Side chain choices in a minibinder for a protein adenylyltransferase

A phenylalanine projects from a helix of our target, a protein adenylyltransferase from Methanomicrobiaceae. A proline, a histidine and a tyrosine share that helical stretch, and several acidic residues lie in nearby strands and loops.

The target sequence is: MEPESAFPDLLKYDKNFEELCRKYKVSEMFIFGSAIRSDFDPEKSDIDIMVSFRKMTPAEHADSYFGLLEELEKYFGCNIDLLEKEAVKNPYLKKNIDESGVMVYASA

The starting minibinder, 93 residues long, is: MTVEERIKFFEKILALEDEEYTIPKVLYGAELLREAFREIGNWKAARFLRAVQNFLEGTYDSREKYSEEELREYAIDTLEALIPVYYELKAAQ

Predicted structure:
């Protein structure tokens, strides 16, 4: 009955979060893993995030990846495991994200 | 491998000429630093180095979509981001 957790869905309405994603040229972002469970504790757990970026040069790509990572750690106040969509080759992990991941940002 | 040996191997990677850099070499450099930070208990630095590995592994796994020059740029640019972390490790010794 109750959603597993409302936390990730509420990020879509946070203008600061939206601007952070836009600043770093994020195309899509998903939260998955323990962060979508009701027992999530940011003091004890990492947040697993899958991201994709708009097309860019290698230097821009690196700047976006590492800048976004730093700002997400500041925003959430906990450690972030940041994976790019292209890097998810494991079919089991891909299925897990597809089934339980929550999209928290998509560019227009 | 000891922390000192890992530092020495990383310094050999830093000494390469630009045309010699590849993503696998920089991934190895990141692993050397990451294991050294884990051994001395600096988990924040070790997590950053894991993020570096995630980034480069993803790029390398999709290498068919990049030119040889783009792949070298990824390797060099990422190695440059490791340099401050390397100095942090040296300062801890």
């Amino acid at each position: 009955m109750e959603p597993e957790s409302a936390f990730p869905d509420l990020l879509k309405y946070d203008k600061n979060f939206e601007e952070l994603c836009r600043k770093y040229k994020v195309s899509e972002m998903f939260i998955f893993g323990s962060a979508i469970r009701s027992d999530f504790d940011p003091e004890k757990s990492d947040i697993d995030i899958m991201v994709s970026f708009r097309k860019m040069t290698p230097a821009e790509h690196a700047d976006s990846y590492f800048g976004l990572l730093e700002e997400l750690e500041k925003y959430f106040g906990c450690n972030i495991d940041l994976l790019e969509k292209e890097a998810v080759k494991n079919p089991y992990l891909k299925k897990n994200i597809d089934e339980s991941g929550v999209m928290v940002y998509a560019s227009a | 491998m000891t922390v000192e040996e890992r530092i020495k191997f990383f310094e050999k990677i830093l000494a390469l000429e630009d045309e010699e850099y590849t993503i696998p070499k920089v991934l190895y450099g990141a692993e050397l630093l990451r294991e050294a930070f884990r051994e001395i208990g600096n988990w924040k630095a070790a997590r950053f180095l894991r993020a570096v590995q995630n980034f480069l592994e993803g790029t390398y796994d999709s290498r068919e979509k990049y030119s040889e020059e783009e792949l070298r740029e990824y390797a060099i640019d990422t190695l440059e981001a490791l340099i401050p972390v390397y100095y942090e490790l040296k300062a801890a010794q």

Every structure and outcome here comes from computation, with nothing measured at the bench. The binder meets the site with its third and fourth helices. From helix 3, F48 and V52 rest against that phenylalanine, target F66, while F55 lies among target H61, A62, Y65 and F66. Binder R47 forms salt bridges with target D46 and D81, and binder K65 pairs with target E86. From helix 4, E70, E73 and Y74 gather around target P58, with Y74 also reaching target H61. Each step makes one or more mutations in the running best, which is initially this starting design.

Step 1. In terms of predicted binding, F55H+Y74M is a long way backward from the running best. The model no longer places the binder reliably, so we can only reason from the old contacts. Histidine puts a smaller, more polar ring where F55 lay against target H61, A62, Y65 and F66, and methionine lacks the ring and hydroxyl that Y74 offered target H61. Either change could be responsible.

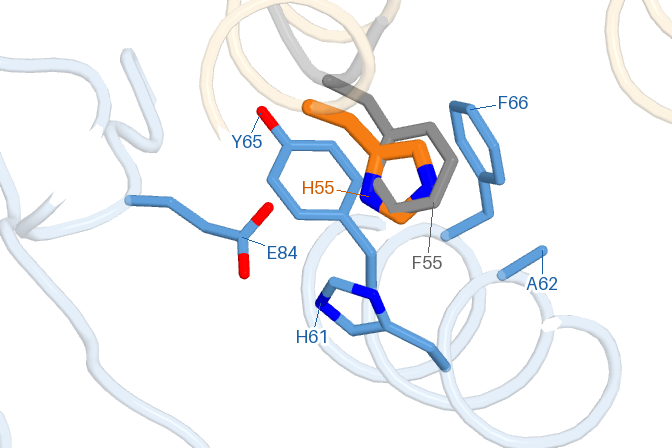
F55H beside target H61, A62, Y65, F66 and E84, with the old side chain in gray, the new one in orange and target residues in blue. The close-ups each come from a single predicted structure, whose polar contacts are dashed; the text follows the consensus of the predictions, so the two can differ.

Step 2. Modelled binding strength for F55H+S62Q seems far lower than for the running best. Again there is no trustworthy complex. Binder S62, on helix 3, only grazes target E86 and K89 before the change. Since both failures share F55H, I suspect the polar ring in a largely hydrophobic patch, though neither step isolates it.

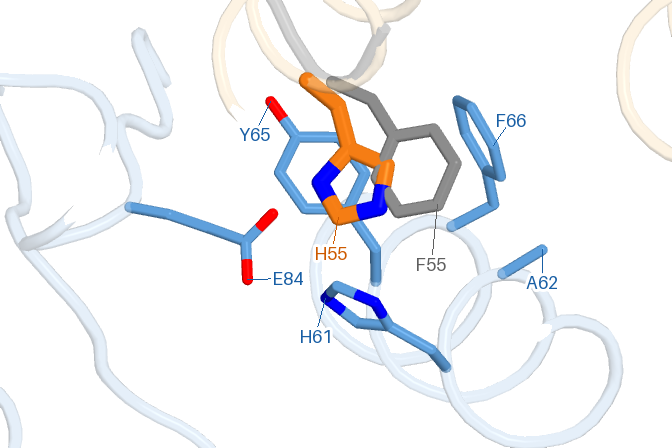
F55H, laid onto the earlier design's pose, with target H61, A62, Y65 and F66.

Step 3. Against the running best, V52A wins by a wide margin on predicted affinity. The alanine on helix 3 still touches target F66, and now T78 and A81 on helix 4 reach that ring too. The backbone of binder A51 gains a hydrogen bond to target Y65, while the salt bridge from binder K65 to target E86 is lost. Probably the branched valine was propping the surfaces apart, and trimming it lets both helices settle around the ring. V52A is carried forward.

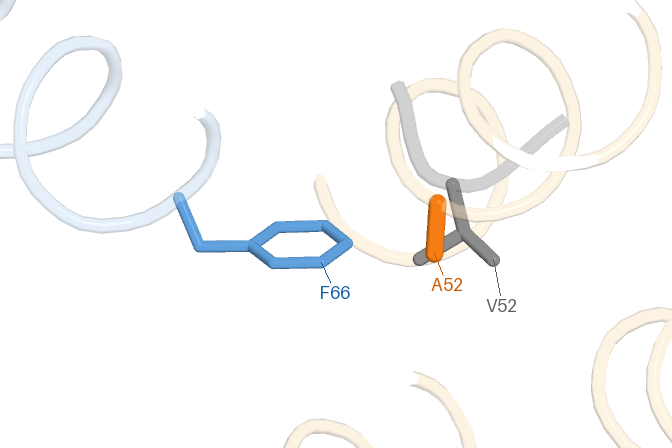
V52A next to target F66.

Step 4. Looking at R47Q+A81I, the computed binding verdict is strongly unfavorable. The binder's position becomes uncertain. Neutral glutamine cannot replace the salt bridges from R47 to target D46 and D81, and isoleucine adds branched bulk where A81 meets target F66. Lost charge and crowding are both plausible causes.

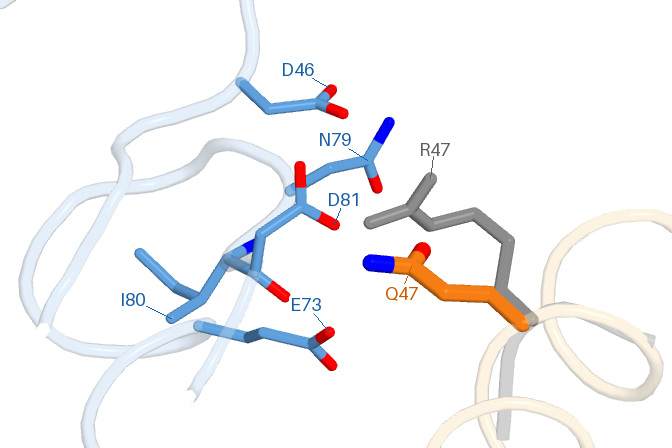
R47Q, superimposed on the earlier design's pose, near target D46, N79, I80 and D81.

Step 5. For binding, R47D+R72F is predicted to be a major setback from the running best. No dependable binding mode emerges. Binder R72, on helix 4, has no persistent target contact to lose, so suspicion falls on position 47, where aspartate would present a negative charge to target D46 and D81.

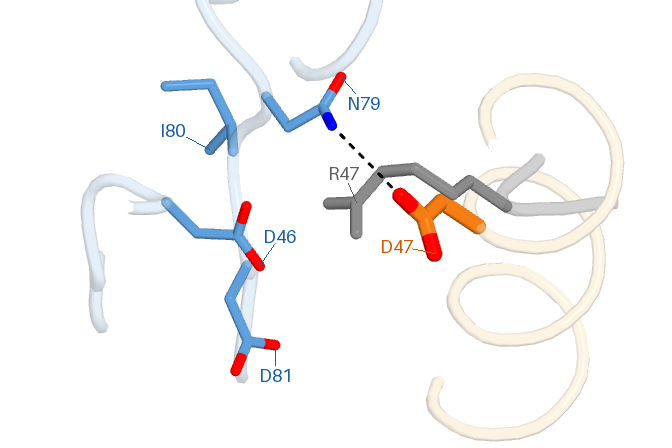
R47D with target D46, N79, I80 and D81.

Step 6. Predicted binding strength for G58I is much lower than for the running best. Glycine on helix 3 hardly reaches target A87, whereas isoleucine presses against it. Elsewhere, though, the backbone hydrogen bond from binder A51 to target Y65 disappears, and binder D77 comes close to the like charge of target D63. My reading is that the added bulk shifts the binder, buying a local contact at the expense of the overall fit.

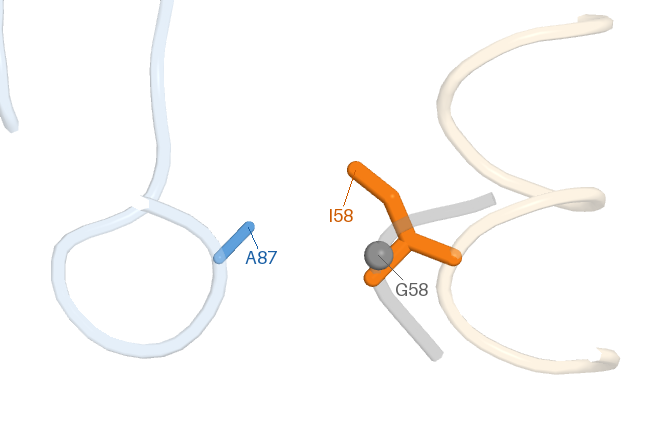
G58I beside target A87.

Step 7. Against the running best, A52M+E70K loses heavily on expected affinity. The model cannot settle on an arrangement for the pair. Methionine puts bulk back beside target F66, where even valine seemed too large, and lysine reverses the charge of a helix 4 residue that leans on target P58. Crowding at binder position 52 would fit step 3, but the lysine may contribute.

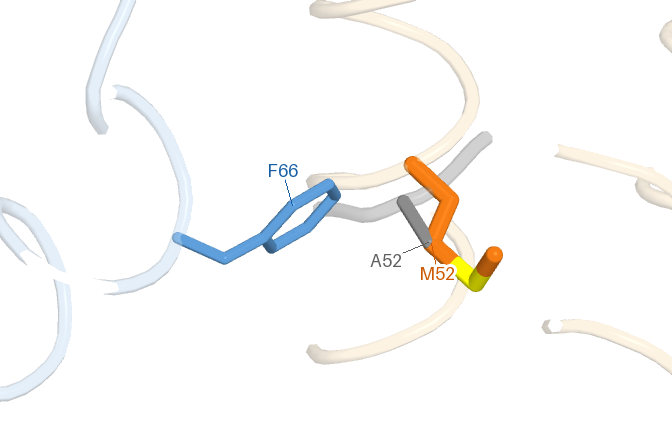
A52M next to target F66.

Step 8. For R47G+F48M, the modelled binding verdict is very unfavorable. There is no reliable complex to inspect. Glycine removes the whole side chain that engaged target D46, D81 and N79, and it tends to destabilize helices. Next door, methionine replaces the ring of F48 against target F66 with a flexible chain. We cannot apportion the damage between them.

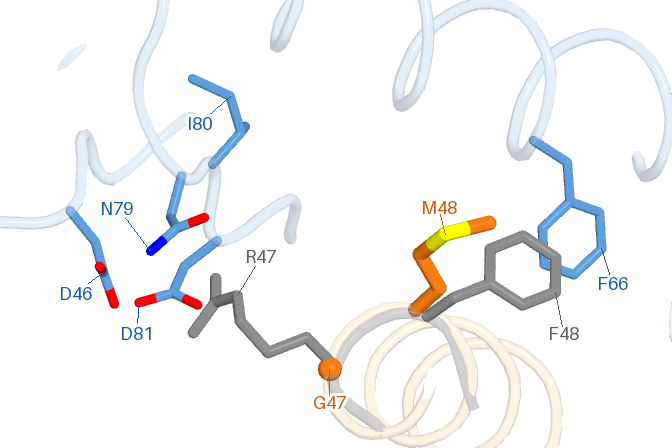
R47G+F48M, laid onto the earlier design's pose, with target D46, F66, N79 and D81.

Step 9. In terms of computed binding, E70F falls far behind the running best. Both glutamate and phenylalanine contact target P58 from helix 4. Aromatic rings often stack well on proline, so one might have expected a gain, and the contacts do not explain the loss.

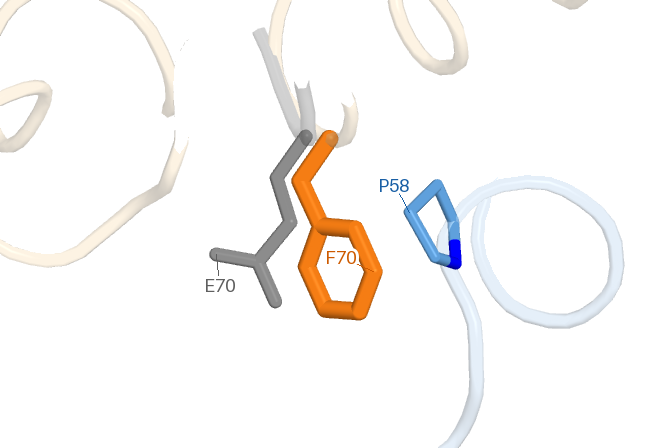
E70F beside target P58.

Step 10. The Y74M variant is predicted to bind far more weakly than the running best. This time the methionine comes alone, and it is enough to leave the binder without a well-defined placement. Tyrosine lies against target P58 and H61 and hydrogen bonds to the histidine. A flexible thioether presumably makes a poor substitute, although this step cannot tell us whether the ring or the hydroxyl is missed more.

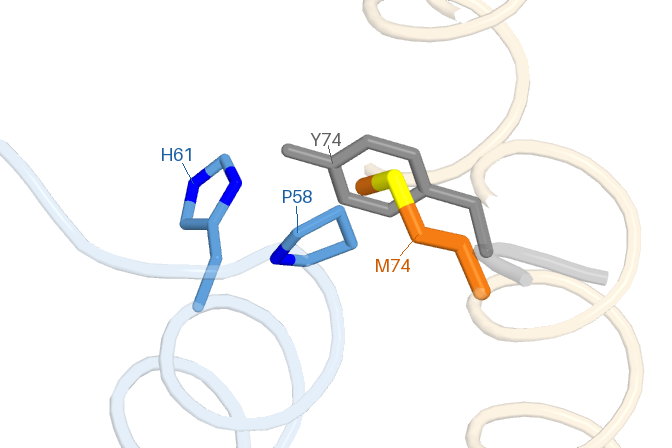
Y74M with target P58 and H61.

Step 11. Against the running best, R47K+E70L loses badly on modelled affinity. Lysine keeps the salt bridge to target D46 and the contact with N79, but gives up target D81. Leucine still touches target P58. Arginine's broad guanidinium group may be better at spanning the aspartates, but replacing binder E70 was costly by itself in step 9, so lysine cannot simply take the blame.

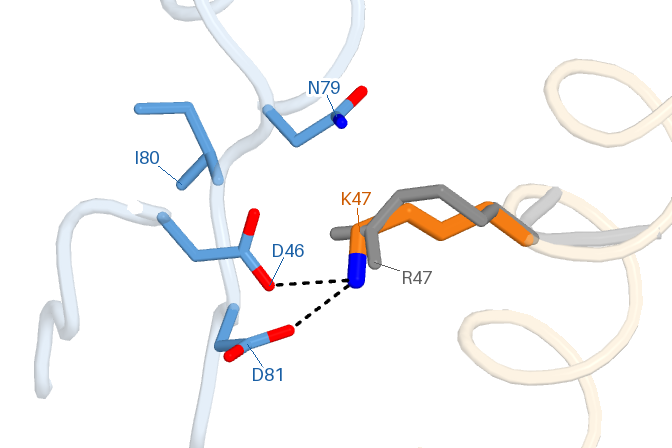
R47K near target D46, N79, I80 and D81.

Step 12. Looking at A81H, the predicted binding verdict is favorable. Histidine preserves the contact from helix 4 to target F66 and adds a hydrogen bond to target D63. It seems well suited to this boundary between hydrophobic and acidic surface, offering a ring to one neighbor and a polar nitrogen to the other. A81H joins V52A in the running best.

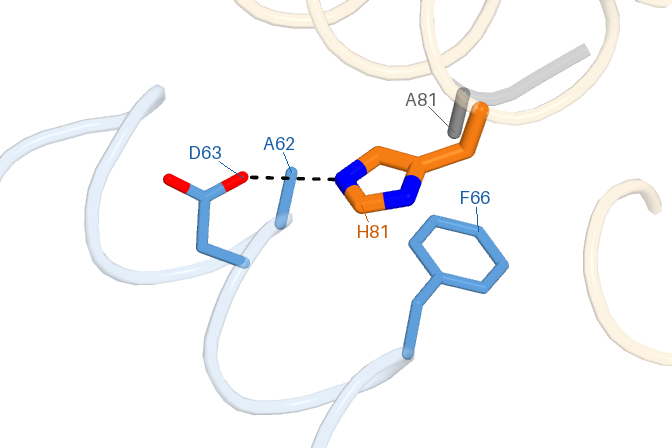
A81H with target A62, D63 and F66.

Step 13. In terms of expected binding, A51S+F55D is a large retreat from the running best. The model finds no convincing fit. By now binder F55 touches target E84 as well as H61, A62, Y65 and F66, so aspartate would both vacate a hydrophobic patch and bring negative charge toward a glutamate. Binder A51 bonds to target Y65 through its backbone, which serine could in principle still do, making F55D the likelier culprit.

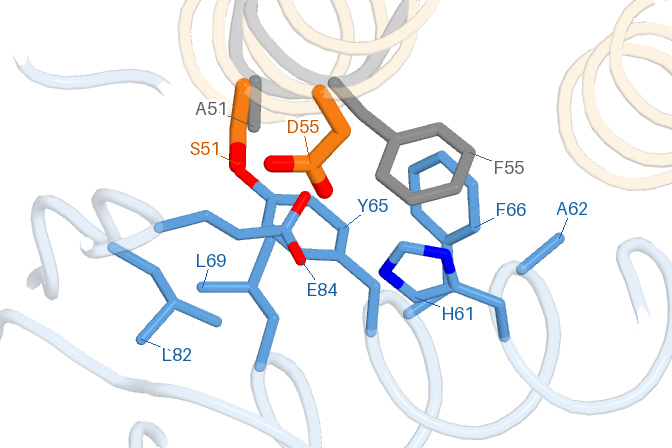
A51S+F55D, overlaid on the earlier design's pose, with target residues including H61, Y65, F66, L69 and E84.

Step 14. Computed binding strength for Y74V is far below that of the running best. Valine still reaches target P58 but loses both the packing and the hydrogen bond with target H61. Its neighbors on helix 4 suffer too: E73 leaves target P58, and D77 loses a hydrogen bond to the backbone of target A59. This suggests that the large side chain at 74 helps seat the surrounding helix.

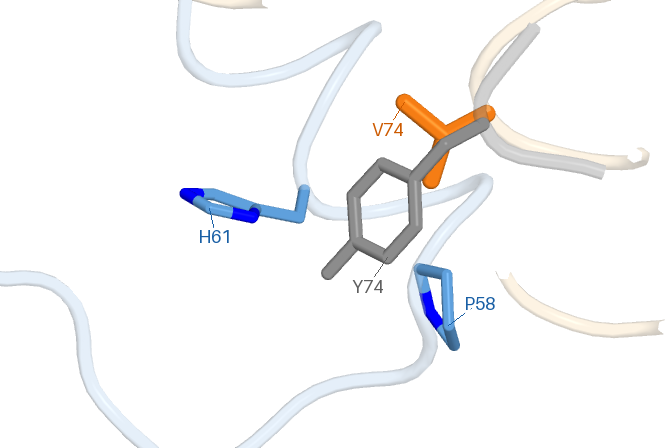
Y74V beside target P58 and H61.

Step 15. Against the running best, F55D loses a great deal of predicted affinity. Even with A51 untouched, the binder cannot be placed with any certainty, so the aspartate is sufficient for a failure like that in step 13. A short carboxylate is costly to strip of water, and it probably cannot fill the space the ring occupied among target H61, A62, Y65 and F66.

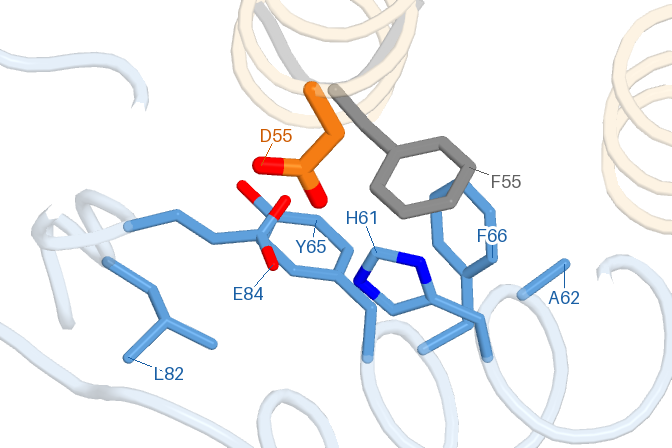
F55D, laid onto the earlier design's pose, with target H61, A62, Y65, F66 and E84.

Step 16. For R47V, the computed binding verdict is sharply unfavorable. This single mutation leaves the complex poorly defined. Valine has neither the reach nor the charge to pair with target D46 and D81, which supports the idea that losing the arginine also hurt the earlier double mutants.

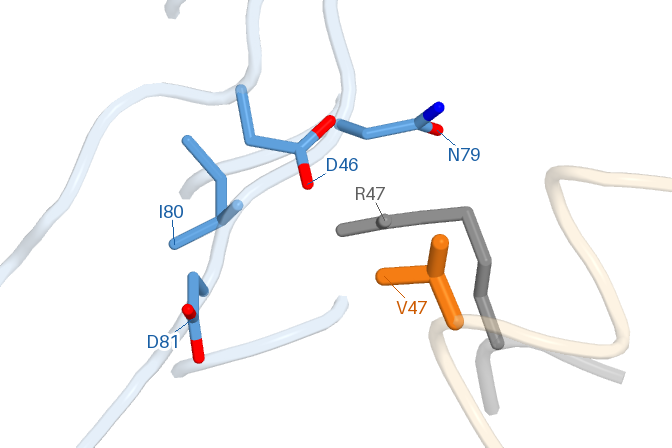
R47V with target D46, N79, I80 and D81.

Step 17. In terms of predicted binding, S62N+D77A is an improvement over the running best. On helix 3, serine only brushes target K89, whereas asparagine hydrogen bonds to it and to the backbone of target E86. On helix 4, alanine gives up the aspartate's hydrogen bond to the backbone of target A59 but stays in contact with that residue. The gain could come from the new bonds, from removing a negative charge in the neighborhood of target D63, or from both. The pair is carried forward.

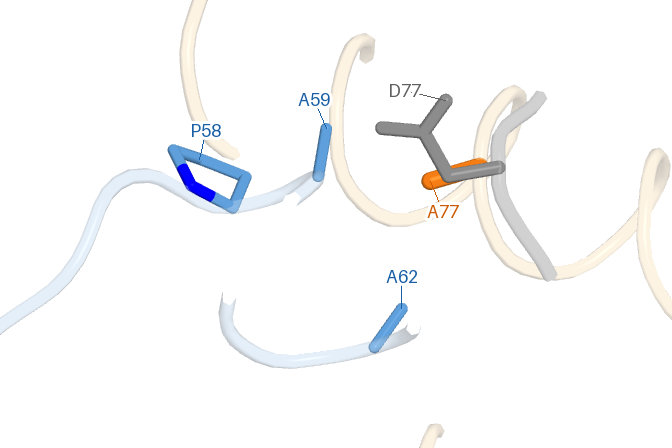
D77A near target P58, A59 and A62.

Step 18. Modelled binding strength for Q53S+Y74F seems about level with the running best. Neither glutamine nor serine at 53, on helix 3, makes lasting contact with the target. Phenylalanine stays against target P58 and H61 without the hydrogen bond. Set beside the methionine and valine results, this implies that the ring matters more than the hydroxyl. Neither mutation is kept.

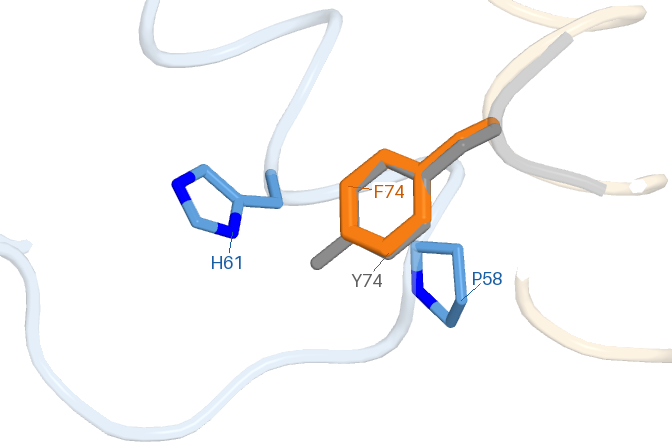
Y74F with target P58 and H61.

Step 19. Against the running best, E73D roughly ties on predicted affinity. The shorter acid on helix 4 retains both the charge and the contact with target P58, so the extra methylene of glutamate appears to matter little. The running best stays as it is.

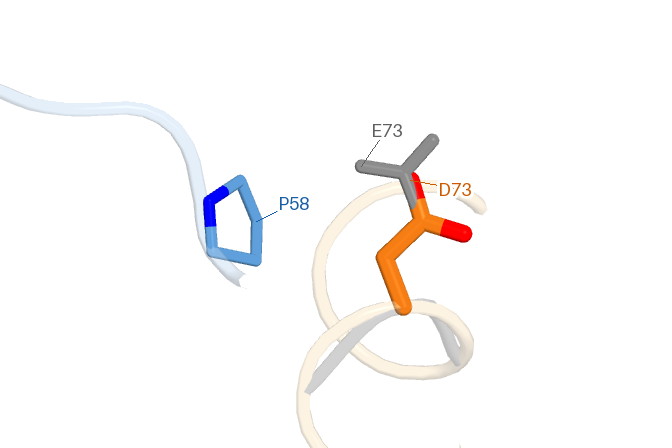
E73D beside target P58.

The best design overall is the one from step 17, carrying V52A+S62N+D77A+H81 in place of the original residues, the histidine coming from A81H. It is predicted to bind far better than the start, and its interface is modelled with confidence.

Its sequence is: MTVEERIKFFEKILALEDEEYTIPKVLYGAELLREAFREIGNWKAARFLRAAQNFLEGTYDNREKYSEEELREYAIATLEHLIPVYYELKAAQ

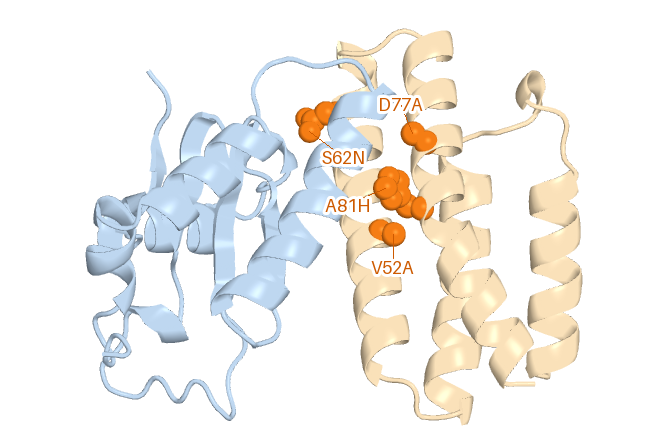
The whole final complex, with the target in pale blue, the binder in pale orange and side chains that differ from the start as orange spheres.

What the predictions favor is a close hydrophobic fit around target F66 and its helical neighbors. Binder F48 and F55 supply aromatic surface, with the clearer evidence for F55, while a small alanine at 52 appears to let T78 and position 81 close in. Binder position 74 wants an aromatic ring against target P58 and H61, and either tyrosine or phenylalanine seems to serve. Opposite target D46 and D81, the preferred residue is arginine at binder position 47.

Around that core, the predictions favor histidine at binder position 81, facing target D63, and asparagine at 62 together with alanine at 77. Either acid works at binder position 73, while E70 is best kept, for reasons the contacts leave open. The things to avoid in the binder are bulk at 52 or 58, polar or charged replacements for F55, a nonaromatic residue at 74, and giving up the arginine at 47.